# Editing a nanobody against an NTF2 family protein

The target was a nuclear transport factor 2 (NTF2) family protein from Alphaproteobacteria. Its binding site spanned several strands and a neighboring helix, mixing accessible backbone groups, hydrophobic side chains and charges.

Target sequence: MTNDAKTREIRETIDSLITAGTTADLNGLNAIYHDDMKTHMIDTDGNLAQADKPAFIAMLKELIEGSAGIDNTWAEYNAIEAEGEKGHVLITRKVTLGGEARILVLSIDLVFEDARWQVVREVIFSRPNSELTVH

Starting nanobody: EVQLVESGGGLVQPGGSLRLSCAASGFTIGESVMSWVRQAPGKGLEWIGRIYFLGDKHYNPSLKSLVTISRDNSKNTLYLQMNSLRAEDTATYYCAKTSLANGFFNNGIDGLDYWGQGTTVTVSS

Backbone model:
Amino acid sequence: MTNDAKTREIRETIDSLITAGTTADLNGLNAIYHDDMKTHMIDTDGNLAQADKPAFIAMLKELIEGSAGIDNTWAEYNAIEAEGEKGHVLITRKVTLGGEARILVLSIDLVFEDARWQVVREVIFSRPNSELTVH
Amino acid sequence: EVQLVESGGGLVQPGGSLRLSCAASGFTIGESVMSWVRQAPGKGLEWIGRIYFLGDKHYNPSLKSLVTISRDNSKNTLYLQMNSLRAEDTATYYCAKTSLANGFFNNGIDGLDYWGQGTTVTVSS
């Protein structure tokens, strides 16, 4: 029961994050990203690039400005877990960024703090969406 | 408005060292992904490397032992240190602001949004 309620709240939090990140809702982004959050972006060669909250929000703002008319809201939750005041989401997103279709796989860590779920870490893997099969 | 101005090029002897500078204005380099690229006479563009938000650096493997990228956020300035220079390192060197989408995904020379005018390095006796 409490884990089902927590995983529902976590899902609602990430749904809100996706909406904020695709509609330039900077207040929503600032509310959901923990002040100490970090992103870990990993390329296909395993090289790490990191961003803190201010840098990542600046990146999202540029991405949103470059994505006018593109629906980047597609997402599939692969796992949602809650243990105490900690949460984890594994999520797959399909986006078009800079005119290139991509599949993002994200591992997202959350904490329950200040009476809400906040994102403290994202690990982001990107791969090309080079083949789409329509049946 | 985004501007990038490279400097520090010139004539250098083989085996020498040189540090290039790139003064940025209109944006904060510490909140951006910045790249160095070069173009030898009659050749295509060659990506040298990039520096990310928190100072992570990725280099072209063929150049990794010869170059070091750094920055001074208080001066909004990017640097390229080059050592043990050879005639084949003769080129025009550019700094560029990498698109955050492409810098996020490591697309080499693709997605370089803003370029400097370049600074020419000639390695010759």
């Amino acid at each position: 029961m409490t884990n089902d309620a927590k995983t529902r709240e976590i899902r609602e939090t990430i749904d809100s994050l996706i909406t904020a990140g695709t509609t330039a809702d900077l207040n929503g982004l600032n509310a959901i990203y923990h002040d100490d959050m970090k992103t870990h972006m990993i390329d296909t060669d395993g090289n790490l690039a990191q961003a803190d909250k201010p840098a990542f929000i600046a990146m999202l703002k540029e991405l949103i400005e470059g994505s006018a008319g593109i629906d980047n809201t597609w997402a599939e939750y692969n796992a949602i877990e809650a243990e105490g005041e900690k949460g984890h989401v594994l999520i797959t997103r399909k986006v078009t960024l800079g005119g290139e279709a991509r599949i993002l796989v994200l591992s997202i860590d959350l904490v329950f703090e200040d009476a809400r779920w906040q994102v403290v870490r994202e690990v982001i893997f990107s791969r090309p969406n080079s083949e789409l099969t329509v049946h | 408005e985004v501007q990038l101005v490279e400097s520090g090029g010139g004539l250098v002897q083989p085996g020498g060292s040189l540090r290039l500078s790139c003064a940025a204005s209109g944006f904060t380099i510490g909140e951006s992904v910045m790249s160095w690229v070069r173009q030898a006479p009659g050749k295509g563009l060659e990506w040298i490397g990039r520096i990310y938000f928190l100072g992570d650096k990725h280099y072209n493997p063929s150049l990794k032992s010869l170059v070091t990228i750094s920055r001074d956020n208080s001066k909004n300035t990017l640097y390229l240190q080059m050592n043990s220079l050879r005639a084949e390192d003769t080129a025009t060197y550019y700094c560029a602001k990498t698109s955050l989408a492409n810098g996020f995904f490591n697309n080499g020379i693709d997605g370089l949004d803003y370029w400097g005018q370049g600074t020419t390095v000639t390695v010759s006796s």

No experiment stands behind these structures or binding outcomes; all are predictions. Numbering is sequential along each chain, with no antibody scheme, and all edits were to the binder. It initially used two loops, CDR2 mainly along target N47 to A51, and CDR3 around target M59, E62 and L63.

Variant 1. F53N replaced a CDR2 phenylalanine that rested against target Q50, A51 and A55. The predicted association improved, making this the best design so far. N53 only grazed the target, but binder F104 gained contact with target Q50 and A51, and the backbone of binder A101 hydrogen-bonded to target E62. Removing the bulky ring may have let CDR3 settle differently, though binder F105 lost contact with target S126.

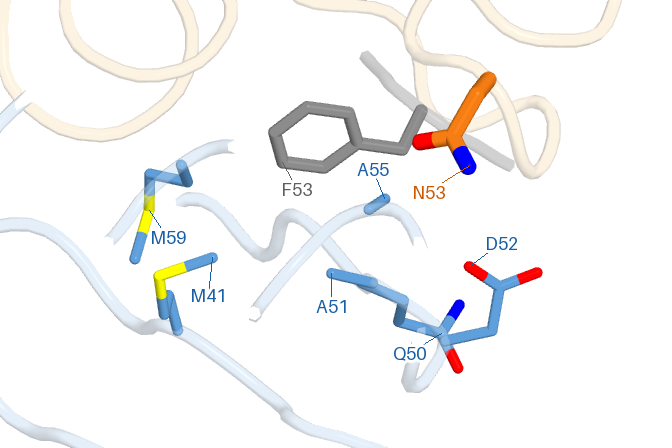
F53N is shown with the old side chain in gray, the new in orange, and target residues including Q50, A51, D52 and A55 in blue. The close-ups each come from a single predicted structure, whose polar contacts are dashed; only those that persist from model to model count as bonds in the text.

Variant 2. D56T/H58L changed an aspartate that hydrogen-bonded to the backbone and side chain of target Q50, and a histidine that bonded to the backbone of target L48. The pair made for a worse predicted binder and was dropped. The nanobody adopted a different pose, with T56 bonding to target E62 and L58 against target M59. Losing the bonds to the strand probably released CDR2.

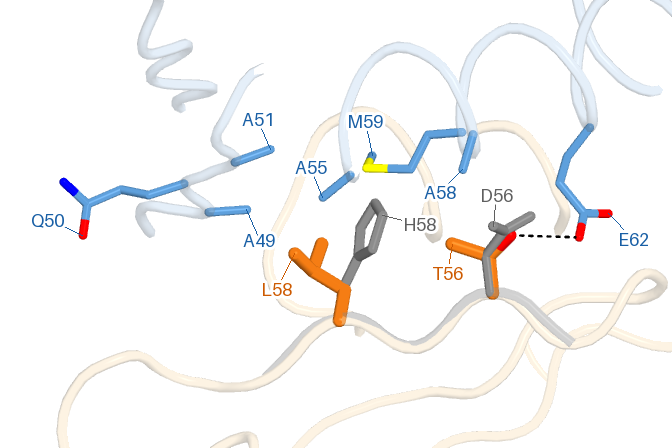
D56T/H58L is shown near target A58, M59 and E62, with the old binder laid onto the new pose.

Variant 3. N53G/H58Y removed an asparagine that brushed target Q50, D52 and A55, and replaced the histidine beside target N47 and L48. The model expected binding to fall sharply and could not place the nanobody reliably. Glycine may have loosened the loop, or tyrosine may have been too long to keep histidine's hydrogen bond.

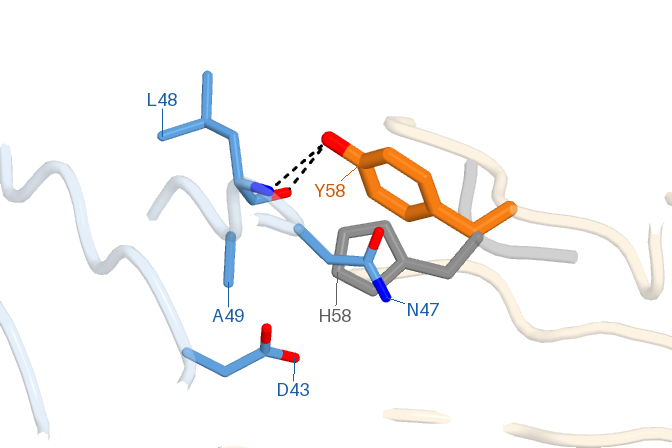
H58Y is shown with target D43, N47, L48 and A49.

Variant 4. Y52L/D56Y changed the tyrosine resting on target A49 and the aspartate bonded to target Q50. The predicted outcome was a steep decline, with no trustworthy pose. A large ring at binder position 56 probably could not copy aspartate's short-reach bonds, though losing the ring at 52 may also have mattered.

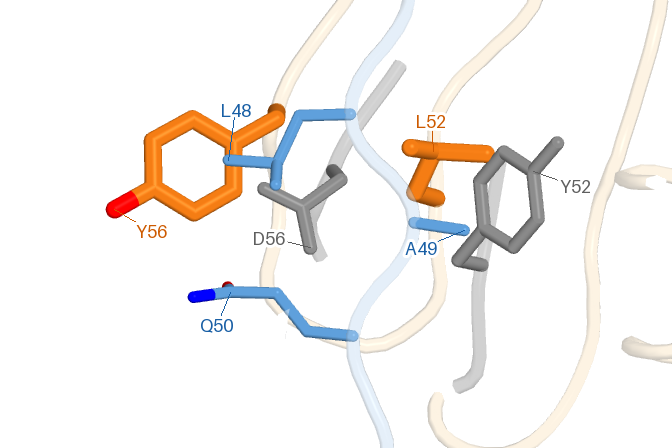
Y52L/D56Y appears beside target L48, A49 and Q50.

Variant 5. L100K/N107K put lysines into CDR3, where the leucine had met target A58, M59 and E62 and the asparagine had skimmed target D43. Predicted binding was diminished. K100 kept its neighbors and K107 formed a salt bridge with target D45, but binder F104 lost target Q50 and binder F105 lost target L63. The new charge pair apparently did not repay the lost packing.

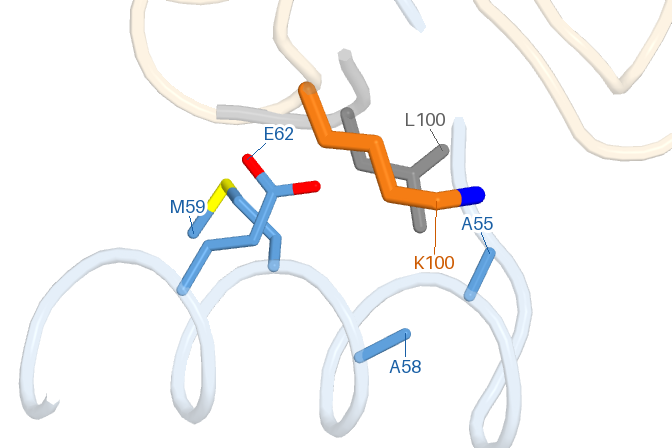
L100K is shown among target A55, A58, M59 and E62.

Variant 6. N102R altered a CDR3 asparagine with no lasting target contact. The modelled association held about steady, and the edit was not kept. The arginine found no stable partner either, which probably explains the indifference.

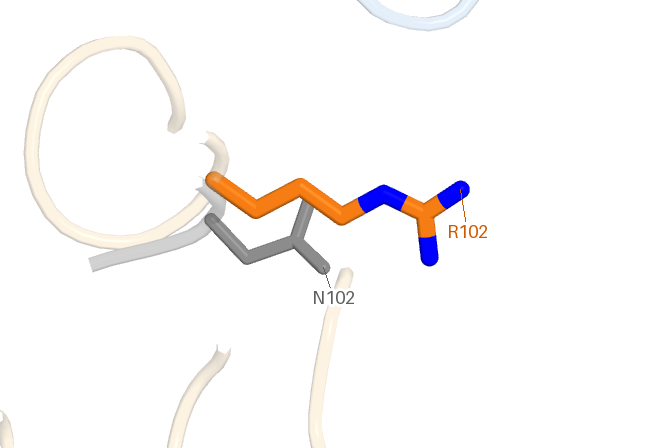
N102R is shown with no target residue close enough to draw.

Variant 7. Y52W/F105E enlarged the ring on target A49 and replaced a phenylalanine lying among target M59, L63, L97 and R102. This made for a better predicted binder, now the best design so far. W52 reached target M41 and bonded to the backbone of target Q50, as tryptophan's ring NH can. E105 gave up packing but bonded to the backbone of target G98.

Binder N53 and L54 also gained bonds to the target backbone at D52 and Q50, while the CDR3 backbone lost its bonds to target E62. A closer fit along the strand may have outweighed the losses, but neither edit was tested alone.

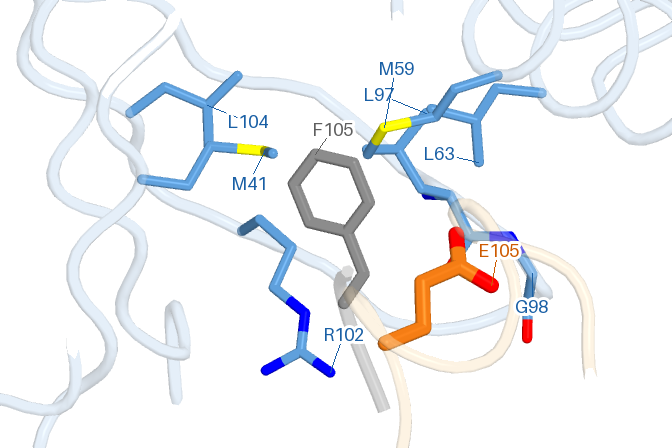
F105E is shown near target M59, L63, L97, G98 and R102.

Variant 8. D56R reversed the charge of the aspartate that lay against target L48 and A49 and bonded to target Q50. The model expected binding to fall steeply, and no dependable pose emerged. This single edit isolated the position's importance. Arginine is long and donates hydrogen bonds, so it probably could not replace a compact acceptor.

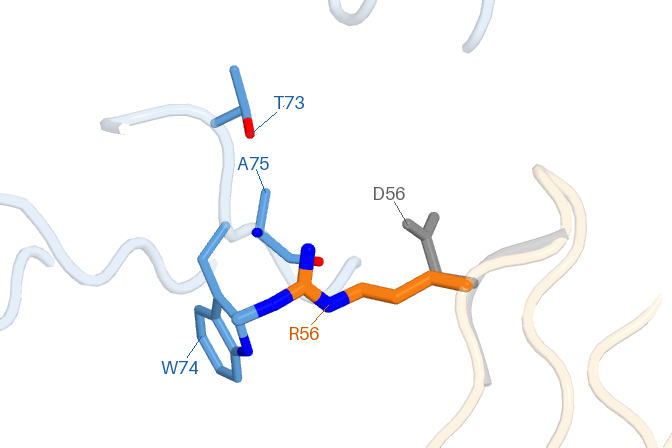
D56R is shown near target T73, W74 and A75, with the old binder laid onto the new pose.

Variant 9. N53G/D56N changed the side chains bonded to the target backbone at D52 and Q50. The computed outcome was a large decline, and the placement became uncertain. Glycine has no side chain to bond with, while asparagine keeps aspartate's size but loses its charge and swaps an acceptor for a donor. Either could have weakened the hold on the strand.

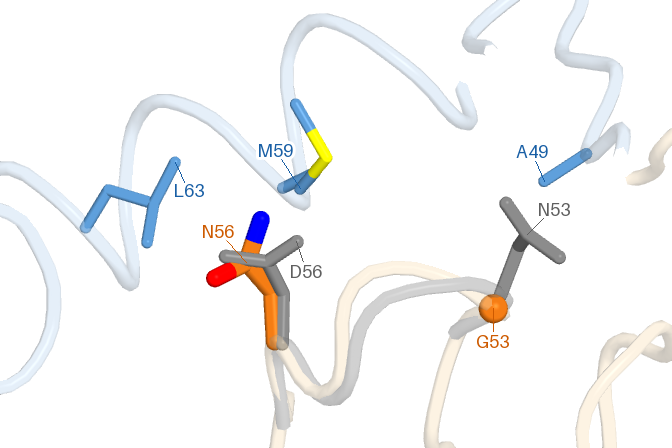
N53G/D56N appears with target A49, M59 and L63, the old binder overlaid on the new pose.

Variant 10. D56N/A101E changed the aspartate at target Q50 and an alanine tucked against target E62 and L63. Predicted binding was greatly diminished, with no reliable arrangement to inspect. Besides any cost from D56N, the new glutamate may have crowded the helix or repelled target E62.

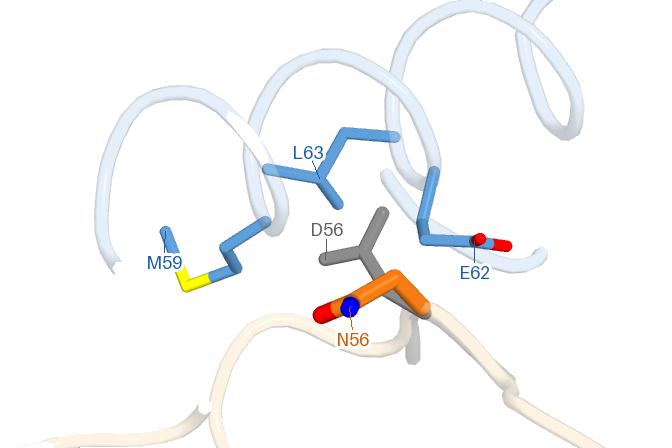
D56N is shown near target M59, E62 and L63, with the old binder laid onto the new pose.

Variant 11. D56N/F104I paired the same aspartate edit with replacement of the ring on target M41 and M59. The predicted association deteriorated badly, and the pose was left in doubt. Aromatic rings sit well against methionines, and isoleucine may have filled that space poorly, but its effect could not be separated from that of D56N.

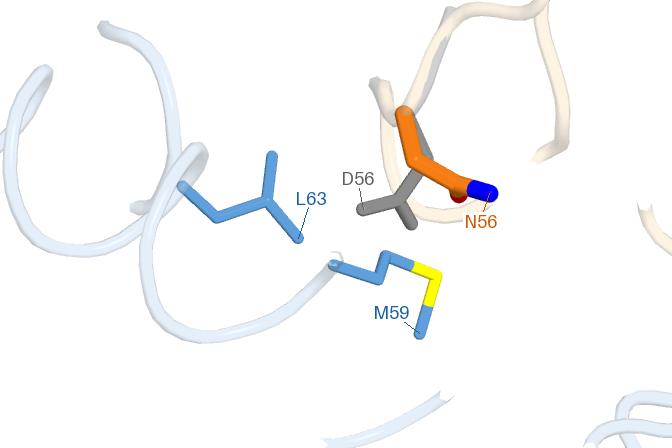
D56N appears with target M59 and L63, the old binder overlaid on the new pose.

Variant 12. D56N/E105F removed the acidic side chains bonded to target Q50 and G98. It made for a far worse predicted binder. F105 lay against target L63, L97 and R102. N56 still touched target Q50 but no longer bonded to it, and binder N53 and L54 lost their bonds to the strand too. Since earlier designs accommodated F105, D56N seemed the likelier cause.

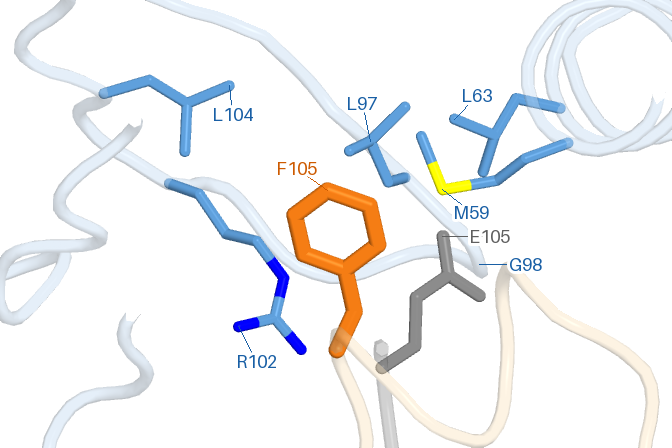
E105F is shown among target L63, L97, G98 and R102.

Variant 13. W52L/L54Y replaced the tryptophan on target M41, A49 and Q50, and the leucine against target K38 and Q50 to D52. The model expected binding to fall heavily and found no convincing pose. Leucine lacks tryptophan's reach and ring NH, and tyrosine may have been too bulky beside the strand.

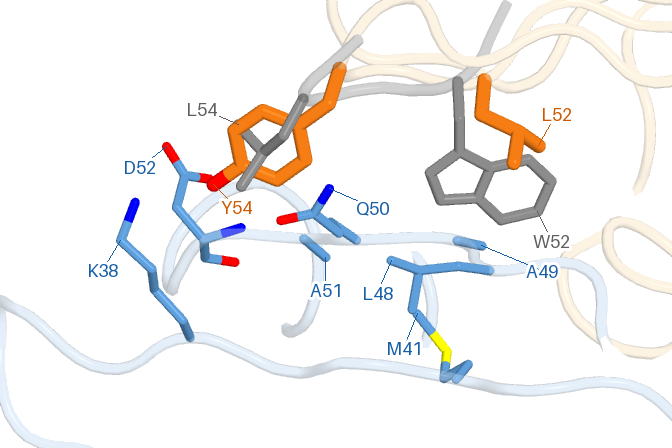
W52L/L54Y is shown with target K38, M41 and L48 to D52.

Variant 14. D56N/H58Y changed the side chains bonded to target Q50 and L48. The predicted outcome was a severe decline, without a credible placement. Both replacements can form hydrogen bonds, which suggests that polarity alone was insufficient and that geometry or charge mattered.

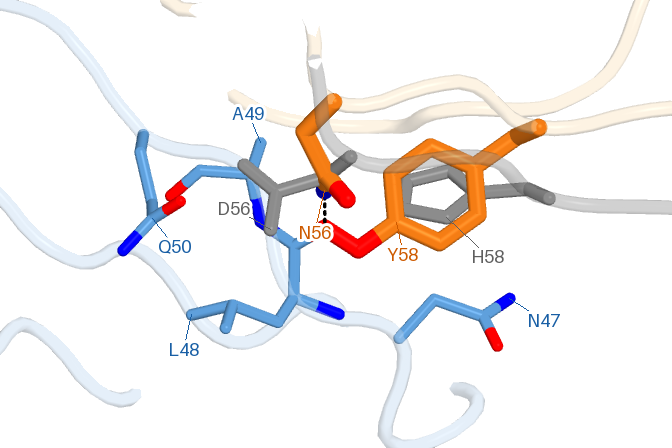
D56N/H58Y appears alongside target N47, L48, A49 and Q50.

Variant 15. L54H/A101W changed the leucine by target K38 and A51 and the alanine against target E62 and L63. Modelled binding was much diminished, and the pose was unresolved. Histidine may have sacrificed hydrophobic packing, or tryptophan may have overfilled the alanine's space.

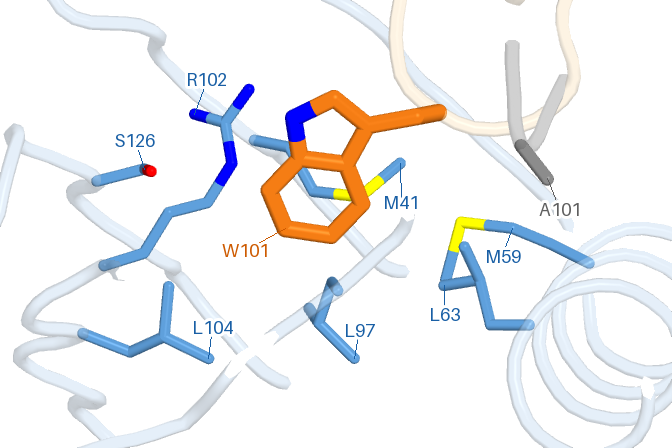
A101W is shown near target M41, M59, L63 and L97.

Variant 16. D56E/S99D lengthened the aspartate at target Q50 and replaced a serine hydrogen-bonded to target E62. The predicted association deteriorated sharply. In a changed pose, E56 formed a salt bridge with target R102, while D99 had no steady partner. Glutamate may have been too long for the strand despite keeping the charge, and D99 may have been repelled by target E62.

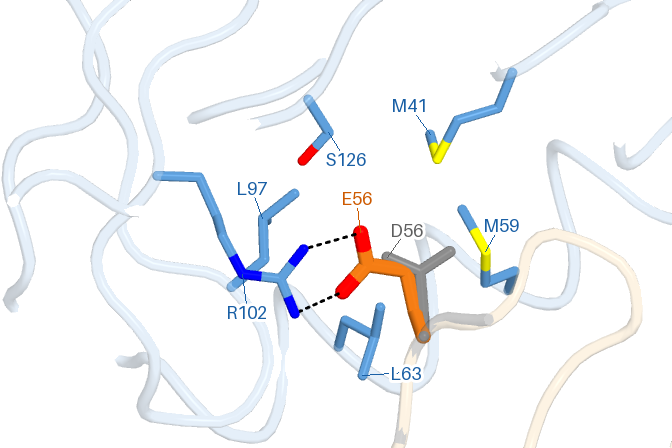
D56E is shown near target M59, L63 and R102, with the old binder laid onto the new pose.

Variant 17. G30S/N102R changed a CDR1 glycine with no stable target contact and an asparagine that just grazed target E62. The pair made for a better predicted binder and was kept. S30 remained without a partner and binder R102 still only grazed target E62, so the contacts did not explain the gain. N102R had made little difference in an earlier design, but G30S was never tested alone.

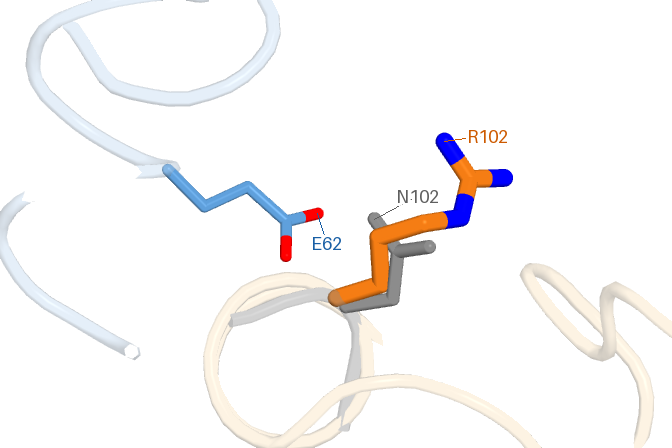
N102R is shown beside target E62.

The best design overall was variant 17, carrying G30S/Y52W/F53N/N102R/F105E. It was predicted to bind far better than the start, with moderate confidence in its modelled interface.

Final nanobody: EVQLVESGGGLVQPGGSLRLSCAASGFTISESVMSWVRQAPGKGLEWIGRIWNLGDKHYNPSLKSLVTISRDNSKNTLYLQMNSLRAEDTATYYCAKTSLARGFENNGIDGLDYWGQGTTVTVSS

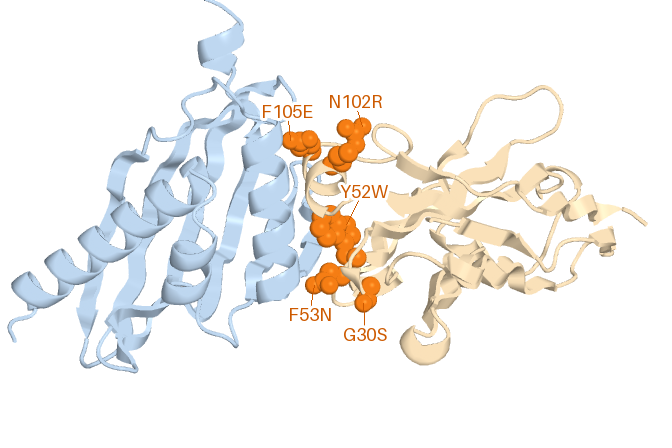
The final complex is shown with the target in pale blue, the binder in pale orange, and side chains that differ from the start as orange spheres.

The predictions favor a binder whose CDR2 hydrogen-bonds to the target backbone from L48 to D52. The clearest preference was aspartate at binder position 56: every variant replacing it fared worse, although only D56R did so alone. Around it, the favored set was tryptophan at 52, asparagine over phenylalanine at 53, leucine at 54 and histidine at 58.

In the binder's CDR3, the predictions favor hydrophobic L100, small A101 and aromatic F104 over target M41, M59 and L63, with polar S99, E105 and N107 bonding to target E62, G98 and D43. These preferences rest on paired edits and are less certain. The models argue against disturbing the bonds to the strand, putting bulky or charged side chains at binder positions 99 to 101, and giving up an established fit for a new salt bridge.